User: How can a minibinder grip a mostly helical surface where greasy side chains lie among amides and charges of both signs? The target is glutaredoxin-1 from Gallus gallus.

Target sequence: MVDSFVQSKLRDNKVTLFVKGSCPYCKNAIVLLKEFNFLPGCLEVVDITGMDDIQDYFQKTTGQRTVPRVFIGTKCIGGFSDLQKMEQQLPMMLRQIGALV

Starting binder: SILRRIDRAEERLVRRIRRAVRAGDKRAQRRIMREFNRTVIAFDLEVARRTGRPPIITRALRSRDVPYEVENDPDEAEEFQRLYFRILRRRAQ

The two are predicted to dock like this:
């Protein structure tokens, strides 16, 4: 159930953010990614507020239950700090997976 | 220039948030973060107008705020604010 839900949000040419409510680092991740011109459906923000079972799943599968959980394609990159560390590489990475206009 | 105005706002707000965090002053932290939100939204809208590109910060910051007083590290508080000013400068150019 949880695994199939999470997997249903992932795709090779897509960036997926799992977020909660008004989490400040979630806002930071959204703003950072919104600088890019994504193809329709290739950037998705999934609100998991109140879904502790999904956060438990992330603890098991990615090593951390914290939000944001950032996926580039099907690979978890980590949280906001991990995304920020690769800020300079993002244009090339996102173009290579085919997510940008 | 808008770039000089962005730089001045960043310097003032970063200095103030670092001071408030070091002092453990949670009321000041909330006040400064409200001003930060208003300031970066105003710049976002001005940059959008000048460049013809849609604003990207405004929608994120008009969502319900998370209390900033949970930050205990002035370096983290600073980097939170500096991200937005860095994005504004890139979009203004």
């Amino acid at each position: 159930m949880v695994d199939s839900f999470v997997q249903s949000k992932l795709r090779d040419n897509k960036v997926t953010l799992f977020v909660k409510g008004s989490c400040p680092y979630c806002k930071n991740a959204i703003v950072l990614l919104k600088e890019f011109n994504f193809l329709p459906g290739c950037l998705e923000v999934v609100d998991i507020t109140g879904m502790d079972d999904i956060q438990d799943y992330f603890q098991k599968t990615t090593g951390q239950r914290t939000v944001p959980r950032v996926f580039i394609g099907t690979k978890c990159i980590g949280g906001f700090s991990d995304l920020q560390k690769m800020e300079q590489q993002l244009p090339m990475m996102l173009r290579q997976i085919g997510a940008l206009v | 220039s808008i770039l000089r105005r962005i730089d001045r706002a960043e310097e003032r707000l970063v200095r103030r948030i670092r001071r408030a965090v070091r002092a453990g002053d949670k009321r000041a932290q909330r006040r400064i973060m409200r001003e930060f939100n208003r300031t970066v939204i105003a710049f976002d809208l001005e940059v959008a107008r000048r460049t013809g590109r849609p604003p990207i910060i405004t929608r994120a910051l008009r969502s319900r705020d998370v209390p900033y007083e949970v930050e205990n590290d002035p370096d983290e508080a600073e980097e939170f604010q500096r991200l937005y000013f860095r994005i504004l400068r890139r979009r203004a150019q």

Model: It has to cover nonpolar groups while leaving polar ones with either water or a partner. The starting binder meets the site with its fourth helix and with loop residues. All structures here, and all verdicts on whether binding improves, declines or holds, are computed rather than measured.

User: Binder A60, in the third helix, only grazes target K27 and V31. Is A60G harmful or helpful?

Model: Very harmful, the predictions suggest, so the starting design remains the baseline. The variant cannot be placed on the target with confidence. Glycine removes the side chain and makes the backbone more flexible, which may unsettle a helix lying next to the target.

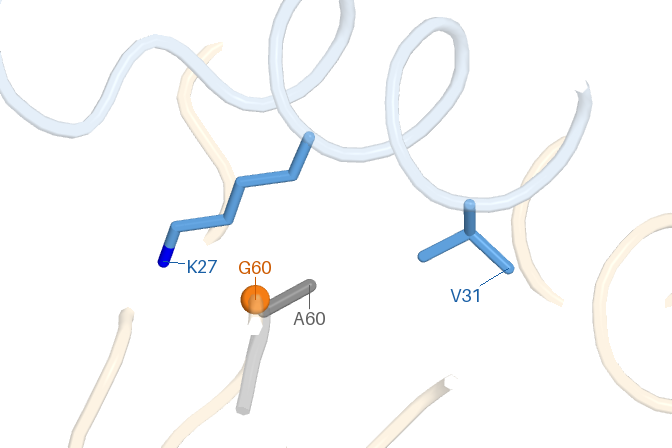
A60G is laid onto the earlier pose, with the old side chain in gray, the new residue in orange and target K27 and V31 in blue. Only one of the repeated predictions is pictured each time, with dashes for its possible hydrogen bonds; the text follows the consensus of the predictions, so the two can differ.

User: Binder L83, in the fourth helix, rests against target N28 and F80. Does L83F make the binder less effective?

Model: No, it is predicted to be far more effective, and this variant becomes the baseline. F83 keeps those neighbors and also reaches target L32. The larger, flat ring probably fills this nonpolar patch better than leucine does, although loop contacts near target P24 rearrange too.

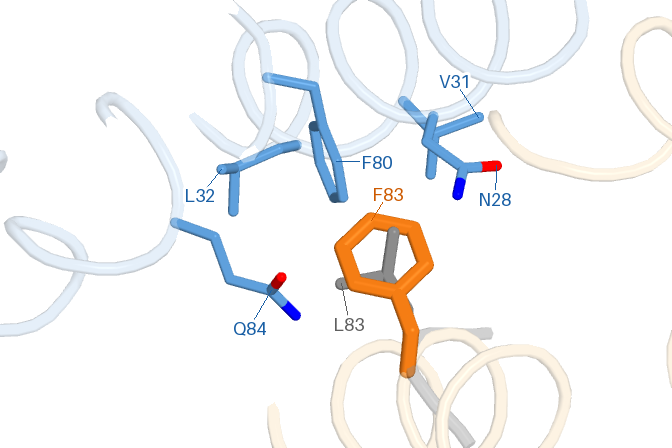
L83F is shown with target N28, V31, L32, F80 and Q84.

User: Binder R64 sits in a loop and makes no lasting contact with the target. Which binds more tightly, the R64F variant or the baseline?

Model: Neither; they look equivalent in the predictions, and R64 stays. The phenylalanine finds no regular partner either, while contacts elsewhere come and go. A hydrophobic ring presumably offers little unless it has a surface to cover.

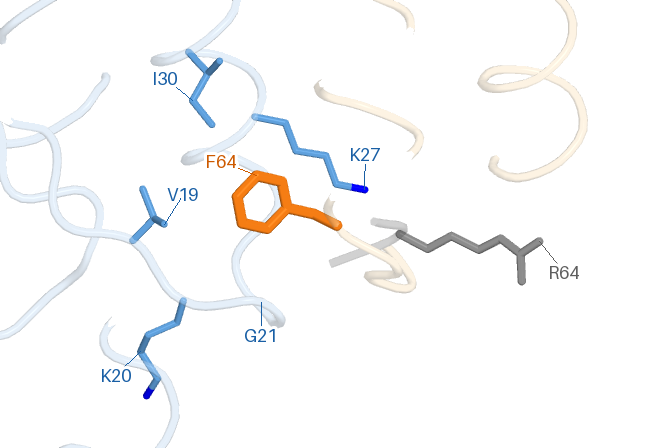
R64F is shown near target K20, K27 and I30, with the old binder laid onto the new pose.

User: Binder D73 is another loop residue without a regular target partner. Is the D73Y variant a weaker or stronger binder?

Model: Apparently neither, as modelled, so D73 is retained. Y73 leans on target P24, but the binder shifts and its S63 loses a hydrogen bond to target K27. The gains and losses may cancel.

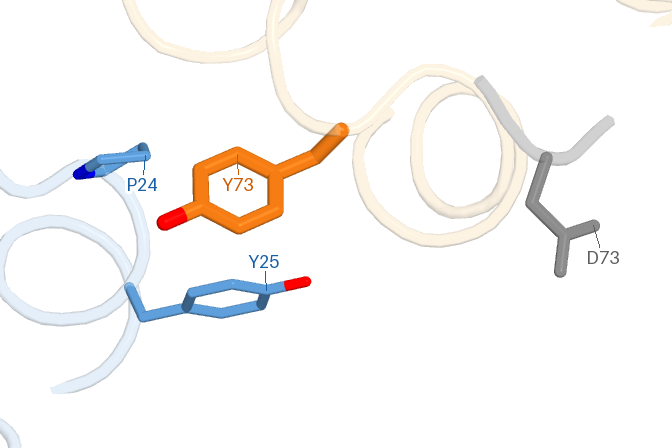
D73Y is shown beside target P24 and Y25, with the old binder laid onto the new pose.

User: In the baseline, binder E79 on the fourth helix hydrogen-bonds to target Q84. Does E79S hurt or help?

Model: It hurts predicted binding and is dropped. S79 has no persistent contact with the target, probably because serine is too short to reach that amide. A salt bridge appears between binder R86 and target E87, but evidently does not make up the difference.

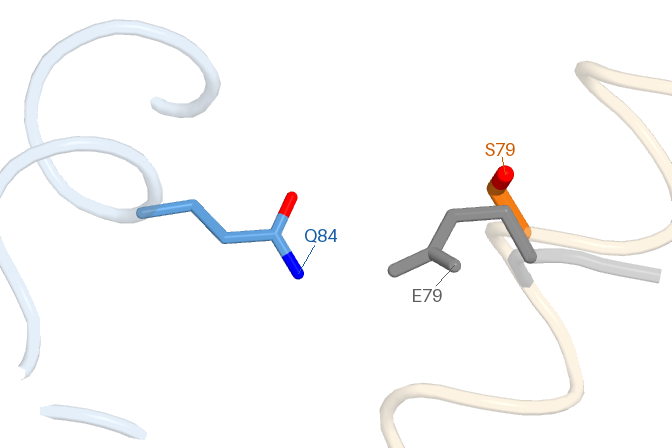
E79S is shown with target Q84.

User: Binder F83 lies against target N28, L32 and F80. Does F83N render the binder less effective?

Model: Yes, far less effective in the predictions, which yield no reliable bound arrangement. F83 stays. A small polar amide is probably a poor substitute for a ring that covers leucine and phenylalanine on the target.

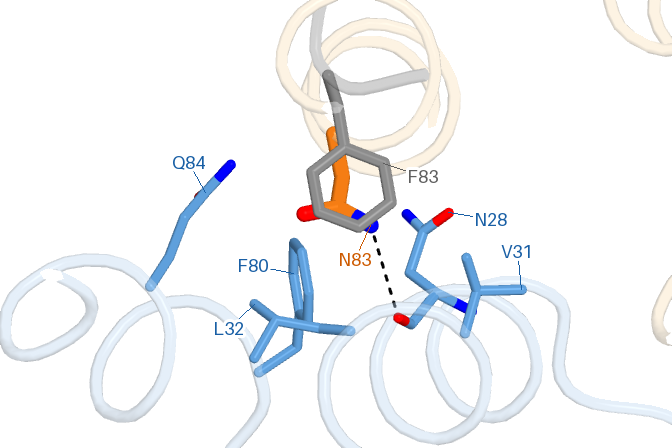
F83N is shown with target N28, V31, L32, F80 and Q84.

User: Binder R59, in the third helix, has no sustained target contact. Between the R59E variant and the baseline, which binds more tightly?

Model: The R59E variant is predicted to, and it becomes the baseline, carrying L83F along. E59 only brushes target K34, so the benefit may come from placing a negative charge near that lysine instead of a positive one. Changes elsewhere could also contribute: binder I57 now meets target V31, and binder E76 hydrogen-bonds to target Y25, while binder S63 and P67 lose contacts.

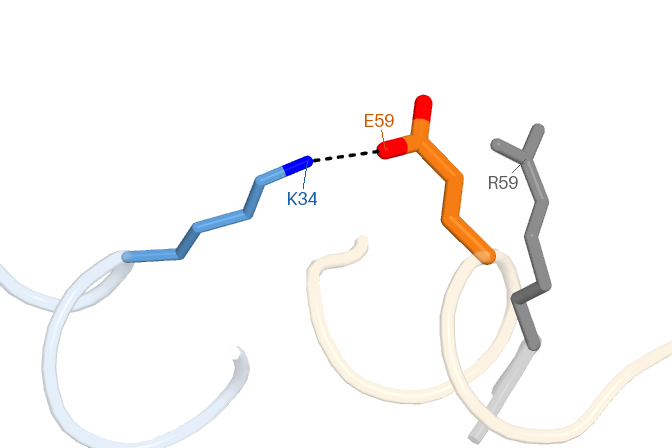
R59E is shown with target K34.

User: Binder Y84, on the fourth helix, hydrogen-bonds to target N28 and presses against both N28 and V31. Is the Y84Q variant a weaker or stronger partner?

Model: Much weaker, it appears from the modelling, so Y84 is kept. The glutamine makes only glancing contact with target K27 and N28. Although it can form hydrogen bonds, it seems to lack the reach and broad face that let tyrosine bond and pack at once.

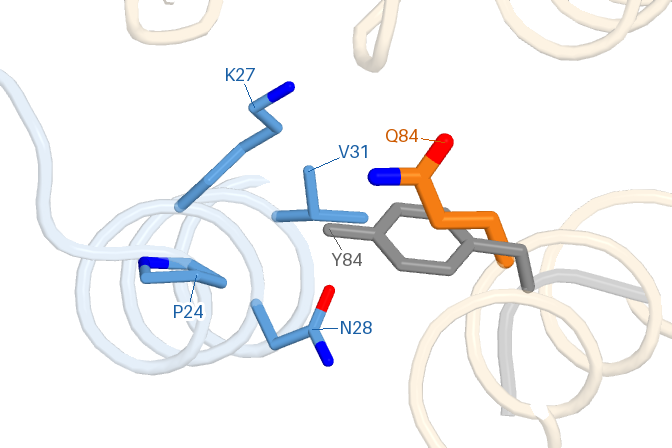
Y84Q is shown with target P24, K27, N28 and V31.

User: Binder R86, on the same helix, just skims target Q84. Is R86D harmful or helpful?

Model: Harmful, according to the predictions, and R86 stays. D86 has no consistent target contact, and binder F83 loses the contact it has with target V31 in the baseline. Aspartate supports helices less well than arginine, and its charge may also be unwelcome near target E87.

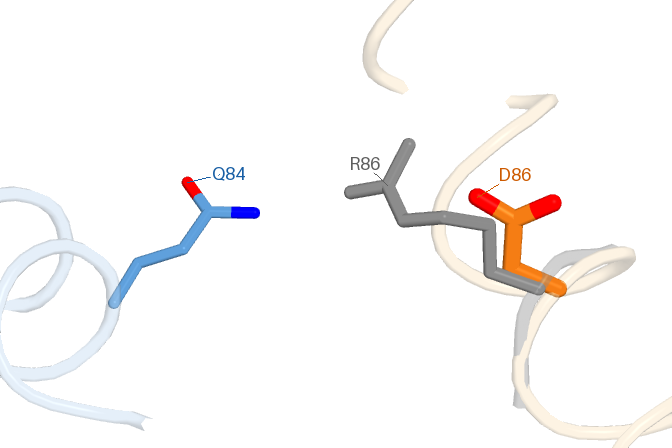
R86D is shown with target Q84.

User: Binder I57, in a loop, sits against target V31. Does I57W make the binder less effective?

Model: Yes, computed binding is far poorer, and I57 is retained. W57 hydrogen-bonds to target N28, but the binder moves, and its neighboring I56 comes away from target K34 and E35. The bulky indole probably cannot fit where isoleucine does, so the new hydrogen bond comes at the expense of existing packing.

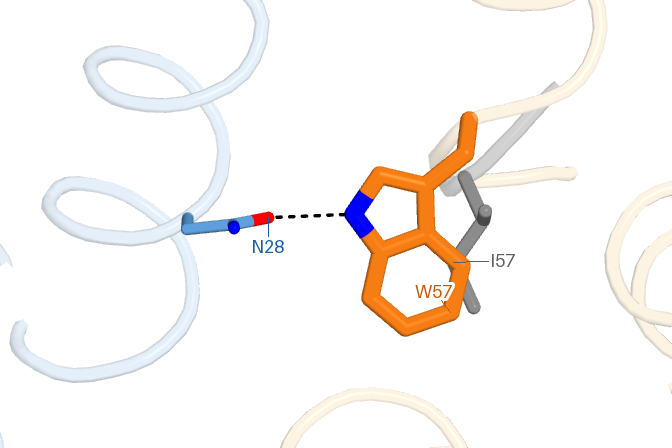
I57W is shown with target N28, with the old binder laid onto the new pose.

User: The binder's own F80, on the fourth helix, covers target P24, Y25 and N28. Which holds the target more tightly, the F80Y variant or the baseline?

Model: Neither; their predicted binding is about the same, so the baseline stands. Y80 still meets target P24 and N28, though no longer Y25, and binder D65 picks up target S22. The shared aromatic ring likely does most of the work, with the hydroxyl tolerated.

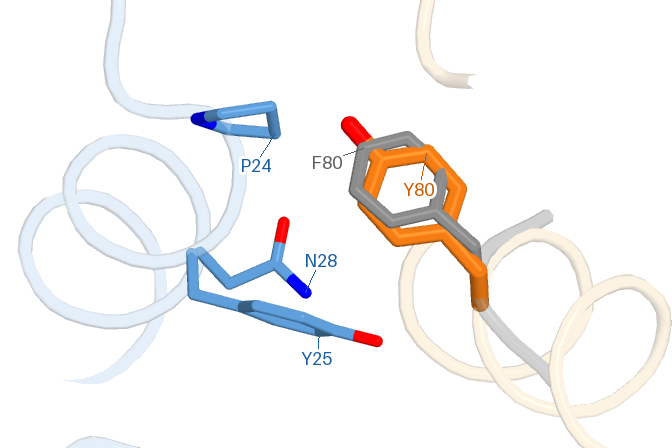
Binder F80Y is shown with target P24, Y25 and N28.

User: Binder F83 now contacts target N28, V31, L32 and F80. Is the F83Y variant a weaker or stronger partner?

Model: Far weaker, as modelled, so F83 stays. Y83 hydrogen-bonds to the backbone of target N28 and still touches target N28 and F80, but gives up V31 and L32. Satisfying the hydroxyl may pull the ring off those nonpolar side chains. Taken with leucine and asparagine, this suggests that the position suits a side chain both large and nonpolar.

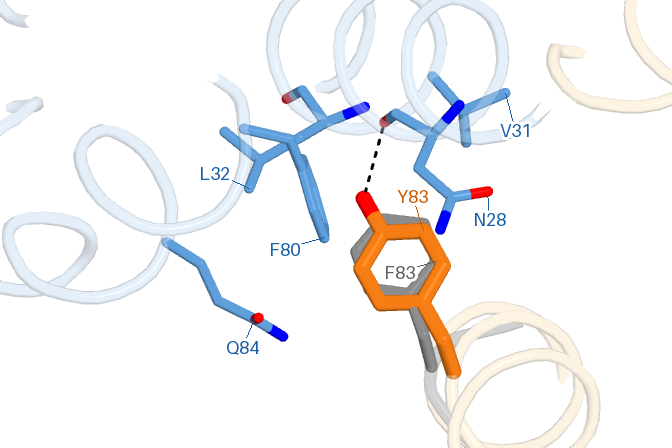
F83Y is shown with target N28, V31, L32, F80 and Q84.

User: Back at binder A60, with its faint contact with target K27 and V31, does A60Q hurt or help?

Model: It helps predicted binding and joins L83F/R59E in the baseline. Q60 lies along target K27, I30 and V31 and makes a backbone hydrogen bond with K27. The longer side chain seems to span a gap that alanine leaves open and, unlike glycine, it is well suited to a helix.

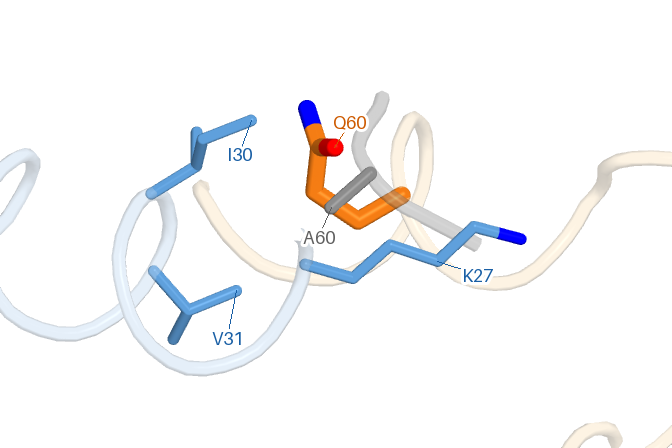
A60Q is shown with target K27, I30 and V31.

User: Binder E10, in the first helix, does not engage the target in any steady way. Does E10Q render the binder less effective?

Model: No, it is expected to be about equally effective, and E10 stays. Q10 does not engage the target either, so removing this charge probably matters little to the interface.

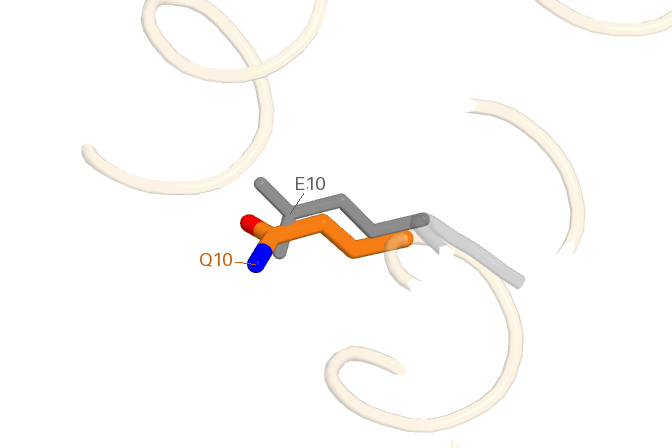
E10Q is shown with no target residue close enough to draw.

User: Binder R90, on the fourth helix, forms salt bridges with target E35 and E87. Which binds more tightly, the R90M variant or the baseline?

Model: The baseline does, by a wide predicted margin, and it is kept. M90 touches target E35 but has no charge to pair with either glutamate. Binder R86 takes up a salt bridge with target E87 without rescuing the variant, which suggests that the exact placement of the positive charge matters.

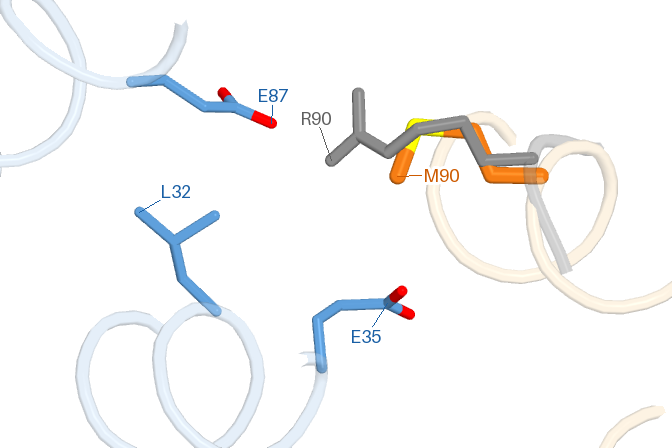
R90M is shown with target L32, E35 and E87.

User: In the baseline, binder R86 still has only slight contact with target Q84. Is the R86P variant a weaker or stronger partner?

Model: Much weaker, the predictions indicate, so R86 remains. P86 has no stable target contact, and binder Y68 and E76 lose their hydrogen bonds to target Y25. Proline lacks the backbone NH that a helix needs and may distort the main binding helix. As with aspartate, the damage could be largely indirect.

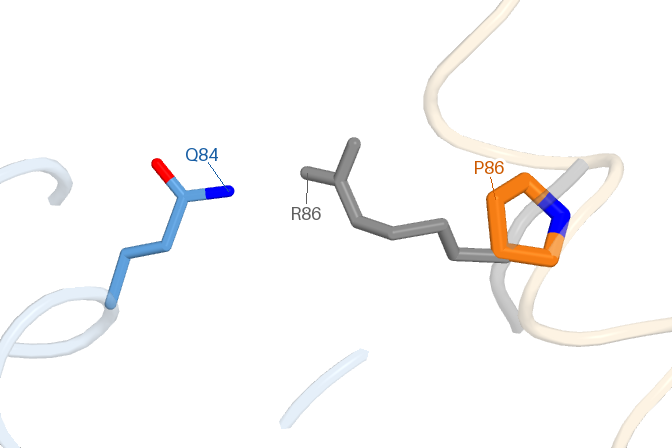
R86P is shown with target Q84.

User: Next along that helix, binder I87 nestles against target V31 and E35. Is I87N harmful or helpful?

Model: Very harmful, as computed, and I87 is kept. N87 scarcely reaches either residue, and binder I56 also loses contact with target E35. Isoleucine probably shields the valine and the carbon portion of the glutamate, a job that polar asparagine does poorly.

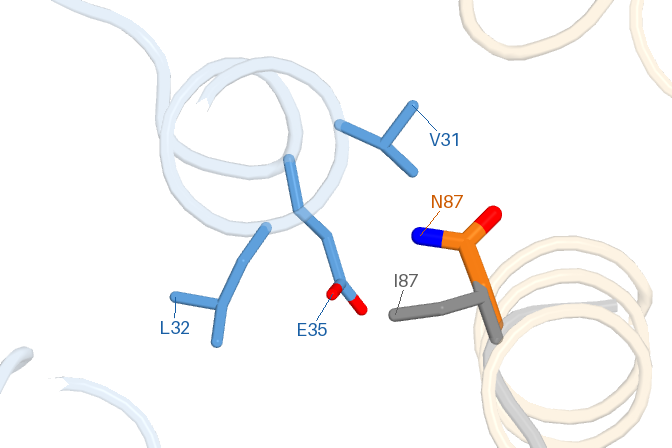
I87N is shown with target V31, L32 and E35.

User: Binder Y84 still bonds to target N28 and rests on N28 and V31. Does Y84W make the binder less effective?

Model: Yes, it is predicted to be far less effective, so Y84 stays. W84 keeps those interactions and adds target K27, so its own contacts do not explain the result. The larger ring may disturb its neighbors, since binder I57 leaves target V31 and binder Y68 loses its hydrogen bond to target Y25.

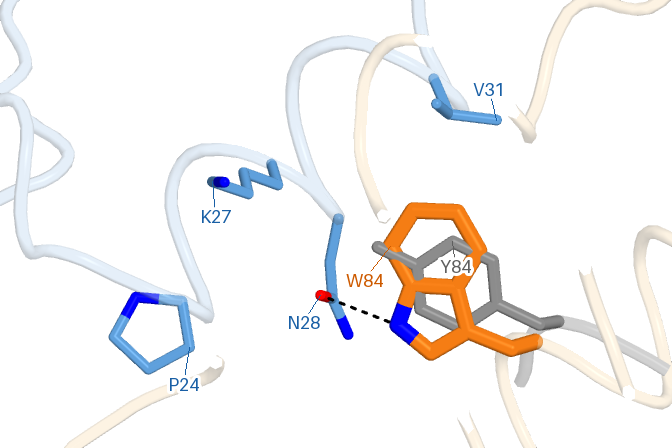
Y84W is shown with target P24, K27, N28 and V31.

User: Which design comes out best overall?

Model: The R59E/A60Q/L83F variant, whose predicted binding is far better than that of the start and whose interface is modelled with confidence.

Its sequence: SILRRIDRAEERLVRRIRRAVRAGDKRAQRRIMREFNRTVIAFDLEVARRTGRPPIITEQLRSRDVPYEVENDPDEAEEFQRFYFRILRRRAQ

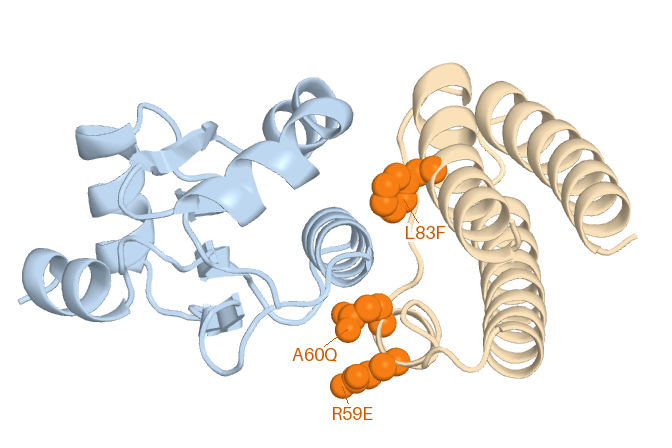
The final complex shows the target in pale blue and the binder in pale orange, with the side chains of R59E/A60Q/L83F as orange spheres.

User: What does this target want from a binder?

Model: The predictions favor an intact fourth helix presenting closely fitted side chains around target N28, V31 and L32. On the binder, that means phenylalanine at 83, tyrosine at 84 to pack and hydrogen-bond, and nonpolar isoleucine at 87, followed by arginine at 90 to pair with target E35 and E87. Binder position 80 accepts phenylalanine or tyrosine, and 79 does better with glutamate than serine. Beside that helix, the favored binder residues are isoleucine at 57 against target V31, glutamate at 59 near target K34, and glutamine at 60 reaching target K27, I30 and V31.

The predictions disfavor polar groups at binder positions 83 and 87, tryptophan at 57, glutamine or tryptophan at 84, and loss of the charge at 90. They also disfavor poor helix formers at 60 and 86, even where the residue being replaced hardly meets the target.